Interviewer: Which surface of the target, a phage tail assembly protein, does this 90-residue minibinder cover? Here are the two starting sequences.
Target: MAKLPDYLKFNHETGHCDITLSRPLKIAGVDVSVLRMREPTVADQEIASDMGGSDAAREIQTFANLCEQAPDDIRRLPLKDYKRLQSAYISFLD
Starting binder: SERLVSELVEGMDVDGLEDPLHLLADIFFAVRNKVRSALGIEIGDRTLLRAVKRYLTEEKAERVMDPGATSDERRAVVREVIRDVLREVL

Co-folded model of the target and the binder:
């Protein structure tokens, strides 16, 4: 079984994953260093499948919903940190 | 087709990978997005993940993550994986 990266911390009792960002993201005037992603559900997949727009926009909206953040804040992530969110999502599917 | 495989590989930043899970995720999302945009096909996430995990073996991930590998060597391994994944899911 592959070891999870250090930037992912799963809490199986609450069903969320804490994702440590490589550098703080300023959200509403506050430096945020950790985003919390909830486990995707079948409803989340149905919503994503029904979205219009580009594949990138759908994915950003999905991560925004799962992390309870505004899509524009997800868009402001460094690419490295966006990929950490992708890693978290994949880990839930495993 | 080999054109689709080539487009996927050329679009990936194989030198910016943090770890093997990052590589797995890059392949997963690249394939999902390209198949939808190019062919109008939506592959189920679990089906796609299962395929990527089958072909992105530990040995292949190690070859891609090797600091001594060139970009061309990394792309060659990723190309093998993507080709097999597309054969299975399409």
């Amino acid at each position: 079984m592959a070891k999870l990266p250090d930037y992912l911390k799963f809490n199986h009792e609450t069903g969320h994953c804490d994702i440590t960002l490589s550098r703080p993201l300023k959200i509403a005037g506050v430096d945020v260093s950790v985003l919390r992603m909830r486990e995707p559900t079948v409803a989340d997949q149905e919503i994503a499948s029904d979205m219009g727009g580009s594949d990138a926009a759908r994915e950003i909206q999905t991560f925004a919903n799962l992390c309870e953040q505004a899509p524009d804040d997800i868009r402001r992530l460094p690419l490295k940190d966006y990929k950490r969110l992708q890693s978290a999502y994949i880990s839930f599917l495993d | 087709s080999e054109r689709l495989v080539s487009e996927l590989v050329e679009g990936m930043d194989v030198d910016g990978l943090e770890d093997p899970l990052h590589l797995l995720a890059d392949i997963f999302f690249a394939v999902r997005n390209k198949v939808r945009s190019a062919l109008g096909i939506e592959i189920g996430d679990r089906t796609l993940l299962r395929a990527v995990k089958r072909y992105l073996t530990e040995e292949k991930a190690e070859r891609v993550m090797d600091p001594g590998a060139t970009s061309d060597e990394r792309r060659a391994v990723v190309r093998e994986v993507i080709r097999d994944v597309l054969r299975e899911v399409l």

Designer: Mostly one long helix near the target's C-terminus, flanked by a second helix and an N-terminal loop. I90 and L93 offer a greasy strip, with Y89 and F63 nearby. K80, K83 and R84 make one end positive, while D55, E59 and D94 supply negative charge elsewhere. The binder lays its second helix across this surface, helped by the loop before it and by its third helix. These structures and binding effects are all calculated; none has been measured.

Interviewer: Step 1 is the mutation E18→D. What does the old residue do?

Designer: E18, in the binder's loop, packs against target Y7 and K80 and forms salt bridges with K80 and R84. With aspartate there, the design is predicted to bind much more weakly, so the reference stays as it was. D18 has no steady contact with the target. The charge is unchanged, so the likely problem is the shorter side chain.

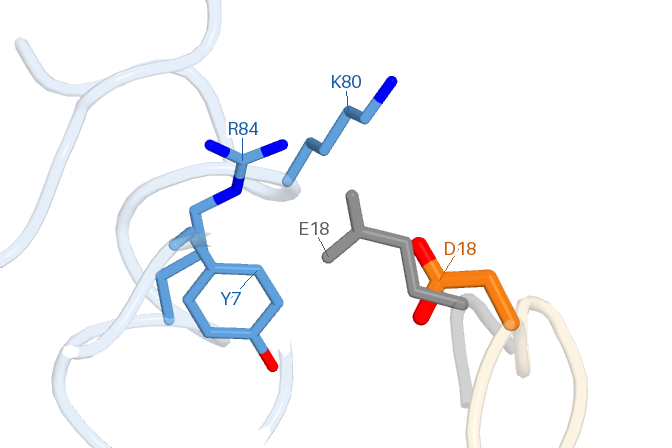
E18→D in close-up, with the old side chain gray, the new one orange, and target residues Y7, K80 and R84 blue. In every panel, a dashed line is a polar contact in that particular model; a bond that most other predictions lack is treated as absent in the text.

Interviewer: Step 2 is L21→F. L21 is on the binder's helix 2, touching P5, S87 and I90 of the target. What does a ring do there?

Designer: Predicted affinity falls, and the mutation is dropped. F21 still meets P5 and S87 and adds L4, but it loses I90, although the binder's L49 now reaches that residue. Perhaps the bulkier aromatic side chain fits this spot less well.

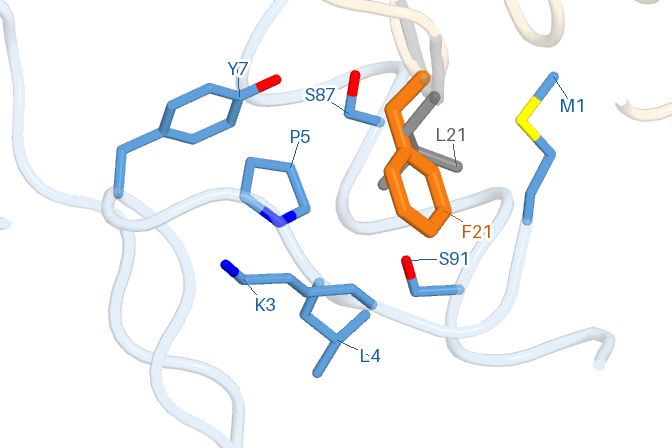
L21→F beside target residues L4, P5 and S87.

Interviewer: Step 3 moves to helix 3, with L49→P. The leucine packs on target L93.

Designer: This version is predicted to bind worse than the reference, which stands. Curiously, P49 keeps L93 and gains I90, so its own contacts don't explain the drop. Elsewhere, D26 loses its salt bridge with K83 and F29 loses I90. Proline generally suits the inside of a helix poorly, which may be what disturbs the interface.

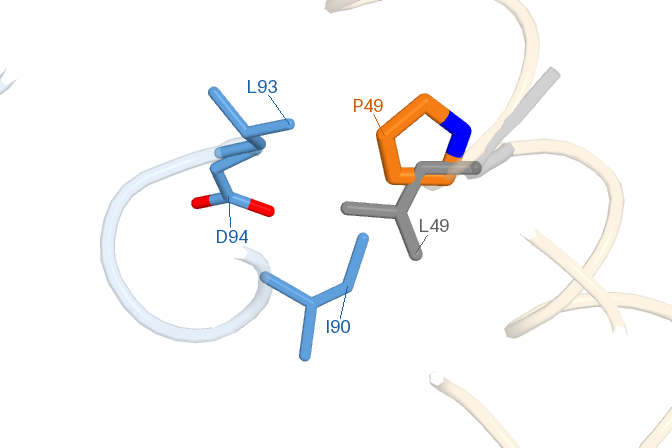
L49→P, shown with target residues I90, L93 and D94.

Interviewer: In step 4, H22→D changes a helix 2 residue that packs on the target's K83. Does the acid matter?

Designer: The predicted effect is positive, and D22 is carried forward into a new reference. Now the residue forms a salt bridge with K83. A negative side chain facing a lysine is a sensible explanation, even though E18 loses its packing on K80 in the same model.

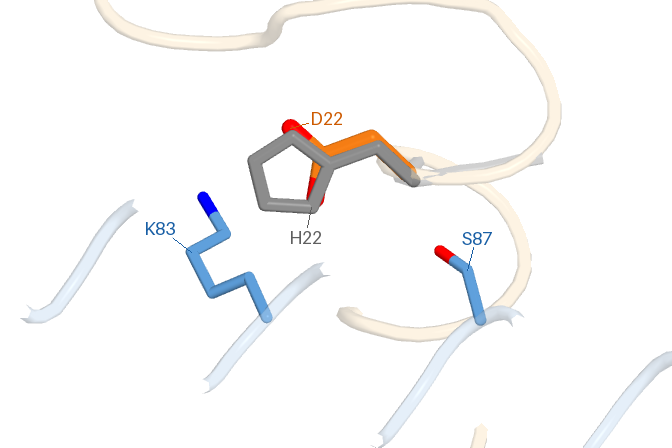
H22→D near target residues K83 and S87.

Interviewer: Step 5 is R36→V, also on helix 2. What is at stake?

Designer: R36 has a salt bridge with target D55 and packs on R58, despite the like charges there. With valine, the design is predicted to bind more weakly, so R36 remains. V36 only grazes D55 and R58. The binder's S37 picks up a hydrogen bond to D55, but E42 loses its salt bridge with R58. An uncharged valine cannot replace arginine's attraction to D55, which probably contributes to the loss.

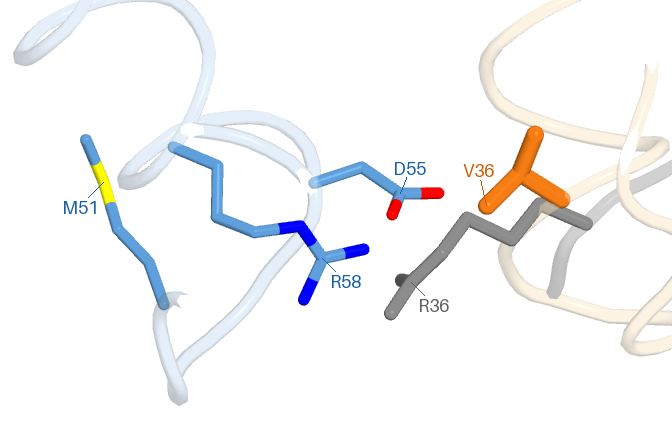
R36→V with target residues M51, D55 and R58.

Interviewer: Step 6 is F29→R. That phenylalanine, on helix 2, lies against E59, Q86, Y89 and I90.

Designer: Predicted affinity falls sharply, and F29 is kept. The model gives no trustworthy placement for the variant, so its new contacts can't be read. A plausible reason is that a charged side chain is a poor substitute for an aromatic one beside Y89 and I90.

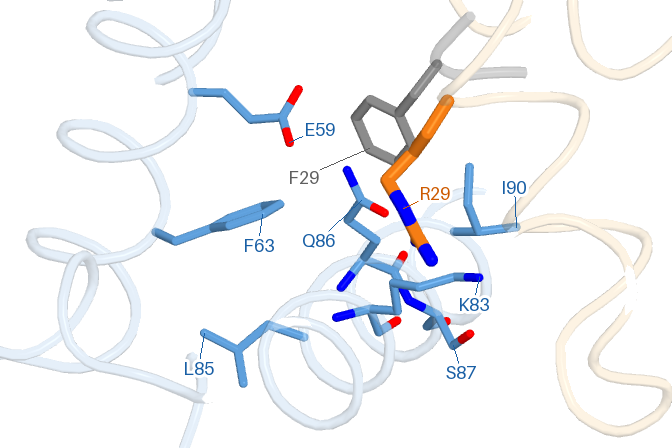
F29→R laid onto the earlier design's pose, with target residues including E59, F63, Q86 and I90.

Interviewer: Step 7, K53→N, is on helix 3. The lysine packs on the target's D94 and forms a salt bridge with it.

Designer: The mutation is predicted to make binding much worse, and it goes no further. N53 makes only slight contact with M1 and D94. Asparagine is shorter and carries no charge, so losing the salt bridge is the likely cause.

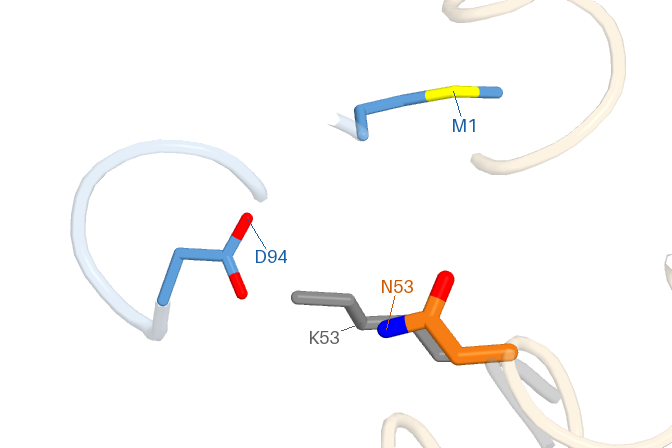
K53→N near target residues M1 and D94.

Interviewer: Step 8 is D26→S. On helix 2, D26 shares K83 with the D22 introduced earlier; both form salt bridges with it. What happens when one acid goes?

Designer: The new design is predicted to bind more tightly, so S26 joins D22 in the reference. S26 makes a hydrogen bond to K83, and the neighbouring A25 now packs on I90. Swapping a salt bridge for a hydrogen bond doesn't obviously explain a gain. Possibly, with D22 already paired to K83, a second negative charge is unnecessary.

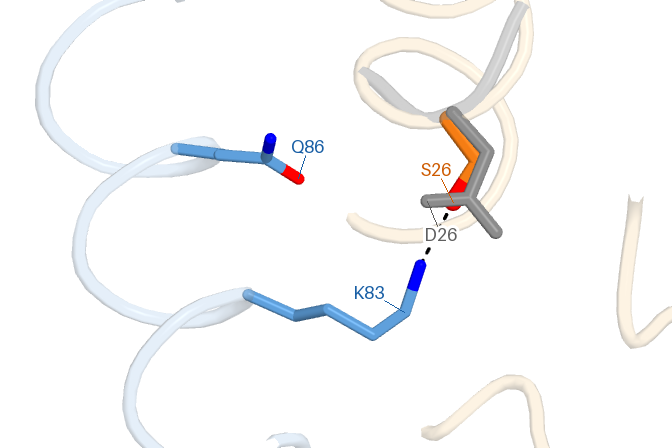
D26→S beside target residues K83 and Q86.

Interviewer: Step 9 is N33→L, exchanging a polar helix 2 residue that packs on D55 for a greasy one.

Designer: Predicted affinity is essentially unchanged, so N33 stays. L33 also packs on D55, and L49 gains a contact with I90. Since the original contact is packing alone, polarity may matter little here.

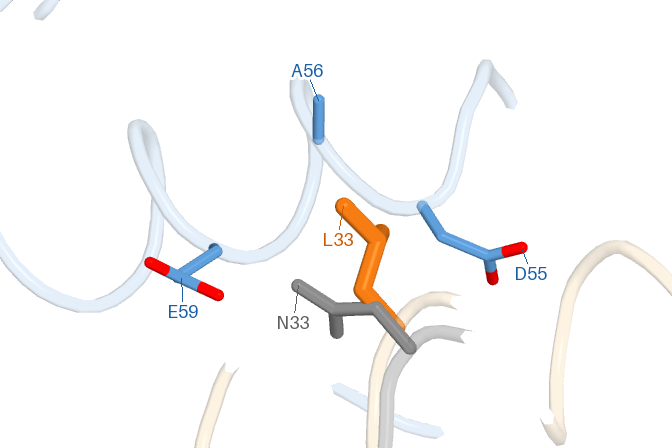
N33→L with target residues D55, A56 and E59.

Interviewer: Step 10 returns to E18→D, now with D22 and S26 present. E18 currently packs on Y7 and holds a salt bridge with R84. Does the new background change the answer?

Designer: Not its direction: the mutation is again predicted to weaken binding, and E18 is retained. D18 barely meets K80, and the neighbouring D19 loses its packing on Y7. Aspartate's shorter reach remains the simplest explanation.

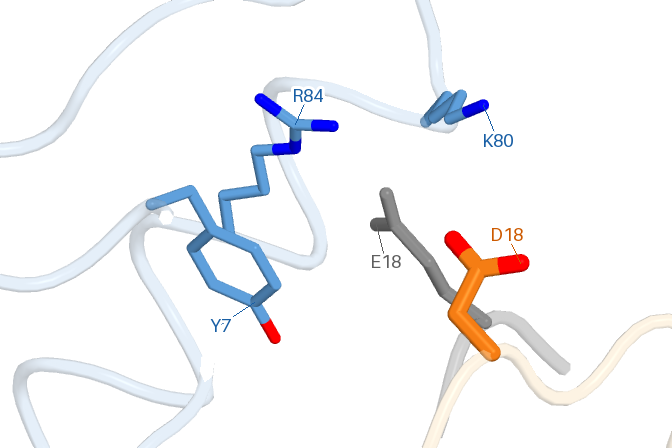
E18→D in the updated design, with target residues Y7, K80 and R84.

Interviewer: Step 11 is D19→A. This loop residue packs on target P5 and Y7 and has a hydrogen bond to Y7.

Designer: The predicted effect is negative, leaving the reference alone. A19 still touches P5 but not Y7. The surrounding polar network also shifts: D22 trades its salt bridge with K83 for a hydrogen bond to Y7, S26 lets go of K83, and D13 and E18 form salt bridges with K83 and K80. Alanine's side chain cannot hydrogen-bond, which probably accounts for part of the loss.

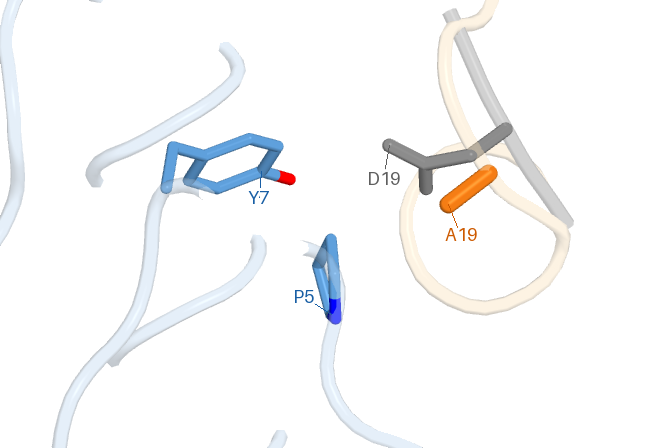
D19→A with target residues P5 and Y7.

Interviewer: Step 12 is F28→N, at a helix 2 position packed against I90.

Designer: This one is predicted to bind worse, so F28 stays. N28 still packs on I90, so the list of contacts shows no difference. A polar side chain is simply a less natural partner for isoleucine, which may be the reason.

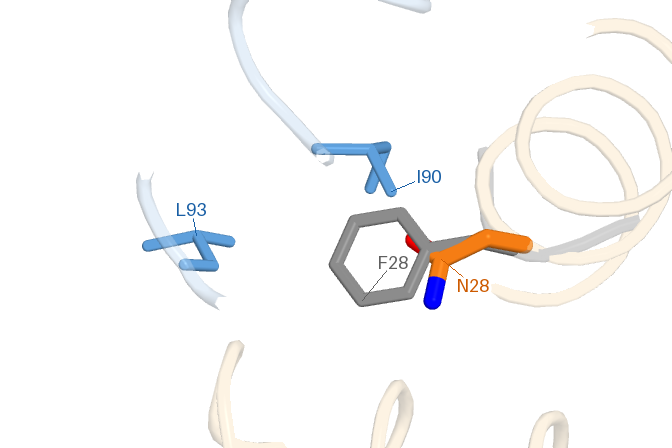
F28→N near target residues I90 and L93.

Interviewer: Step 13 is F29→Y, a gentler change than arginine. In the current reference, F29 touches E59, F63, Q86, Y89 and I90.

Designer: Even so, predicted affinity falls, and phenylalanine is retained. Y29 keeps E59, Q86 and I90 but loses F63 and Y89. Nearby, L24 loses I90, and A25 loses both Q86 and I90. The ring is still there, so the added polar hydroxyl may be what this spot tolerates poorly.

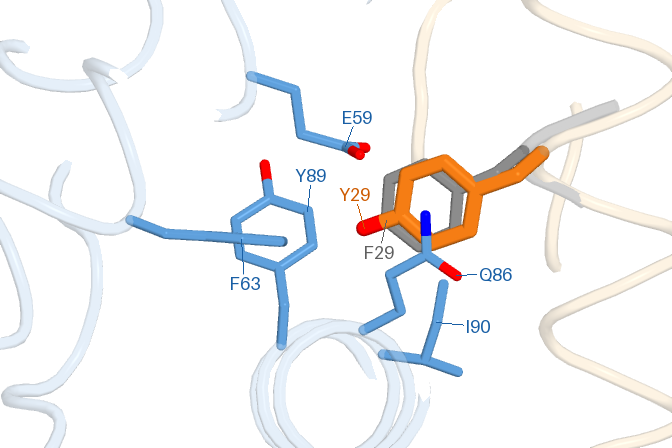
F29→Y with target residues E59, F63, Q86, Y89 and I90.

Interviewer: Step 14 trims L24→V, on helix 2, where the leucine packs on I90.

Designer: The model predicts no real change, so L24 stays. V24 only brushes I90, but L49 now packs there and F28 gains L93. Those new nonpolar contacts may make up for the smaller side chain.

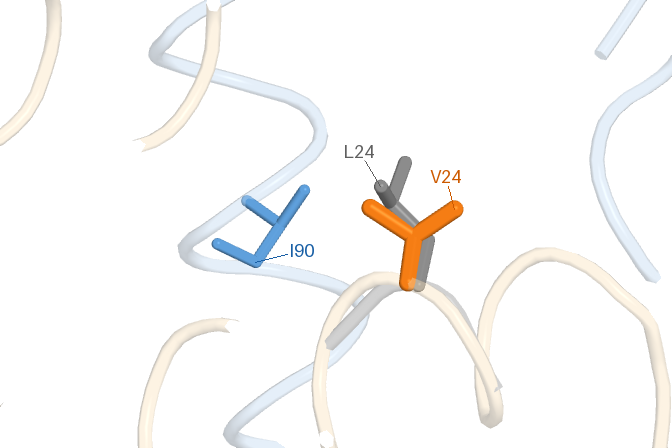
L24→V beside target residue I90.

Interviewer: Step 15 is L21→M. The leucine now packs on P5 and S87.

Designer: Predicted binding holds level with the reference, which keeps L21. M21 packs on the same two residues, and E18 gains a salt bridge with K80. Methionine is also nonpolar and similar in size, so an even result is reasonable.

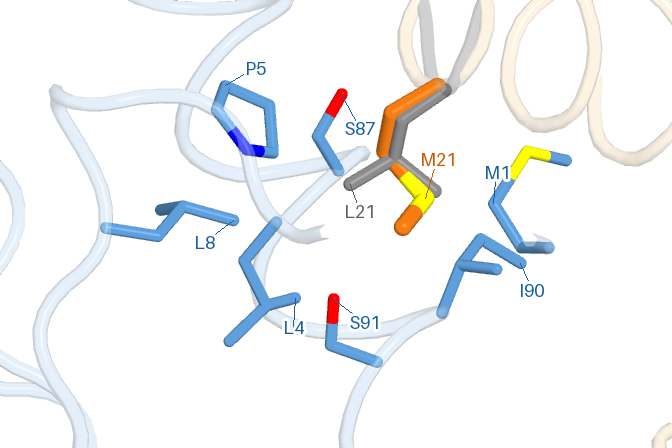
L21→M among target residues including P5, S87 and I90.

Interviewer: Step 16 is F29→E, putting an acid where phenylalanine packs on E59, F63, Q86, Y89 and I90.

Designer: It is predicted to bind far more weakly, and F29 remains. E29 keeps only Q86 and sits close to E59, which has the same charge. A25 also loses Q86 and I90, while E18 gains K80 and P20 gains M1. Repulsion from E59, along with the lost aromatic packing, is the likely reason.

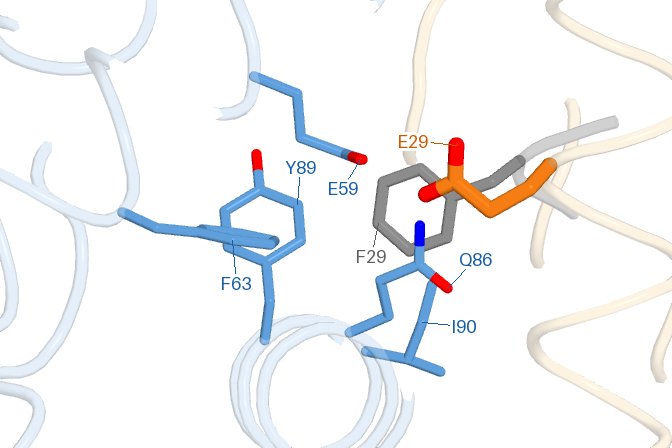
F29→E with target residues E59, F63, Q86, Y89 and I90.

Interviewer: Step 17 is E10→D, on helix 1. Does E10 touch the target at all?

Designer: It has no steady contact, and neither does D10. Predicted affinity stays about the same, so E10 is kept. The charge is preserved away from the interface, which fits the flat result.

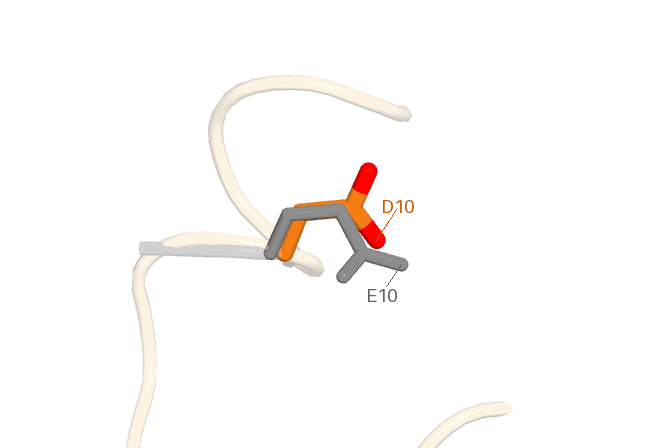
E10→D, with no target residue close enough to be drawn.

Interviewer: Which design is the overall best, then?

Designer: The one carrying H22→D + D26→S, which is predicted to bind far more tightly than the start.
Final binder: SERLVSELVEGMDVDGLEDPLDLLASIFFAVRNKVRSALGIEIGDRTLLRAVKRYLTEEKAERVMDPGATSDERRAVVREVIRDVLREVL

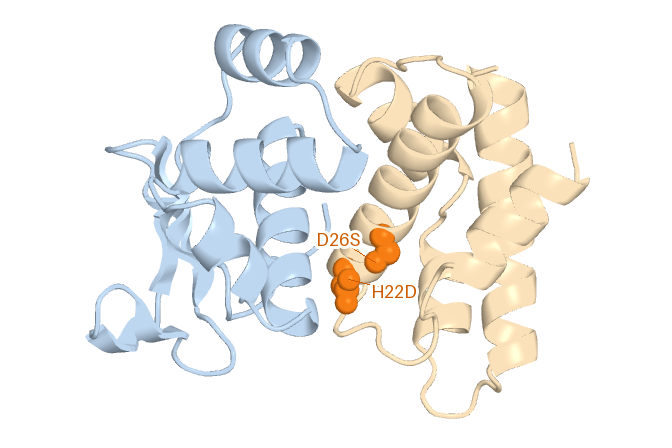
The whole final complex, with the target pale blue, the binder pale orange, and the changed side chains as orange spheres.

Interviewer: What does this target want from a binder?

Designer: The predictions favor a greasy centre framed by well-placed charges. Position 29 matters most clearly: phenylalanine is preferred, tyrosine costs affinity, and arginine or glutamate costs much more. Position 28 also favors phenylalanine over asparagine against I90. At 21, leucine and methionine look equivalent, while phenylalanine does worse.

Toward K80, K83 and R84, the models favor glutamate at 18, not the shorter aspartate, and aspartate at 22. Serine at 26 is favored over aspartate, but that was tested only with D22 present. At 19, aspartate is preferred to alanine beside Y7. Facing the target's acids, keep arginine at 36 for D55 and lysine at 53 for D94; the uncharged replacements tried there are predicted to be worse.

Avoid proline at 49, and avoid placing charge at 29. Positions 24 and 33 tolerate the changes tried, as does 10, away from the interface. R32, D45 and R46 also make contacts in the final model, but no mutation tests them, so their importance remains open.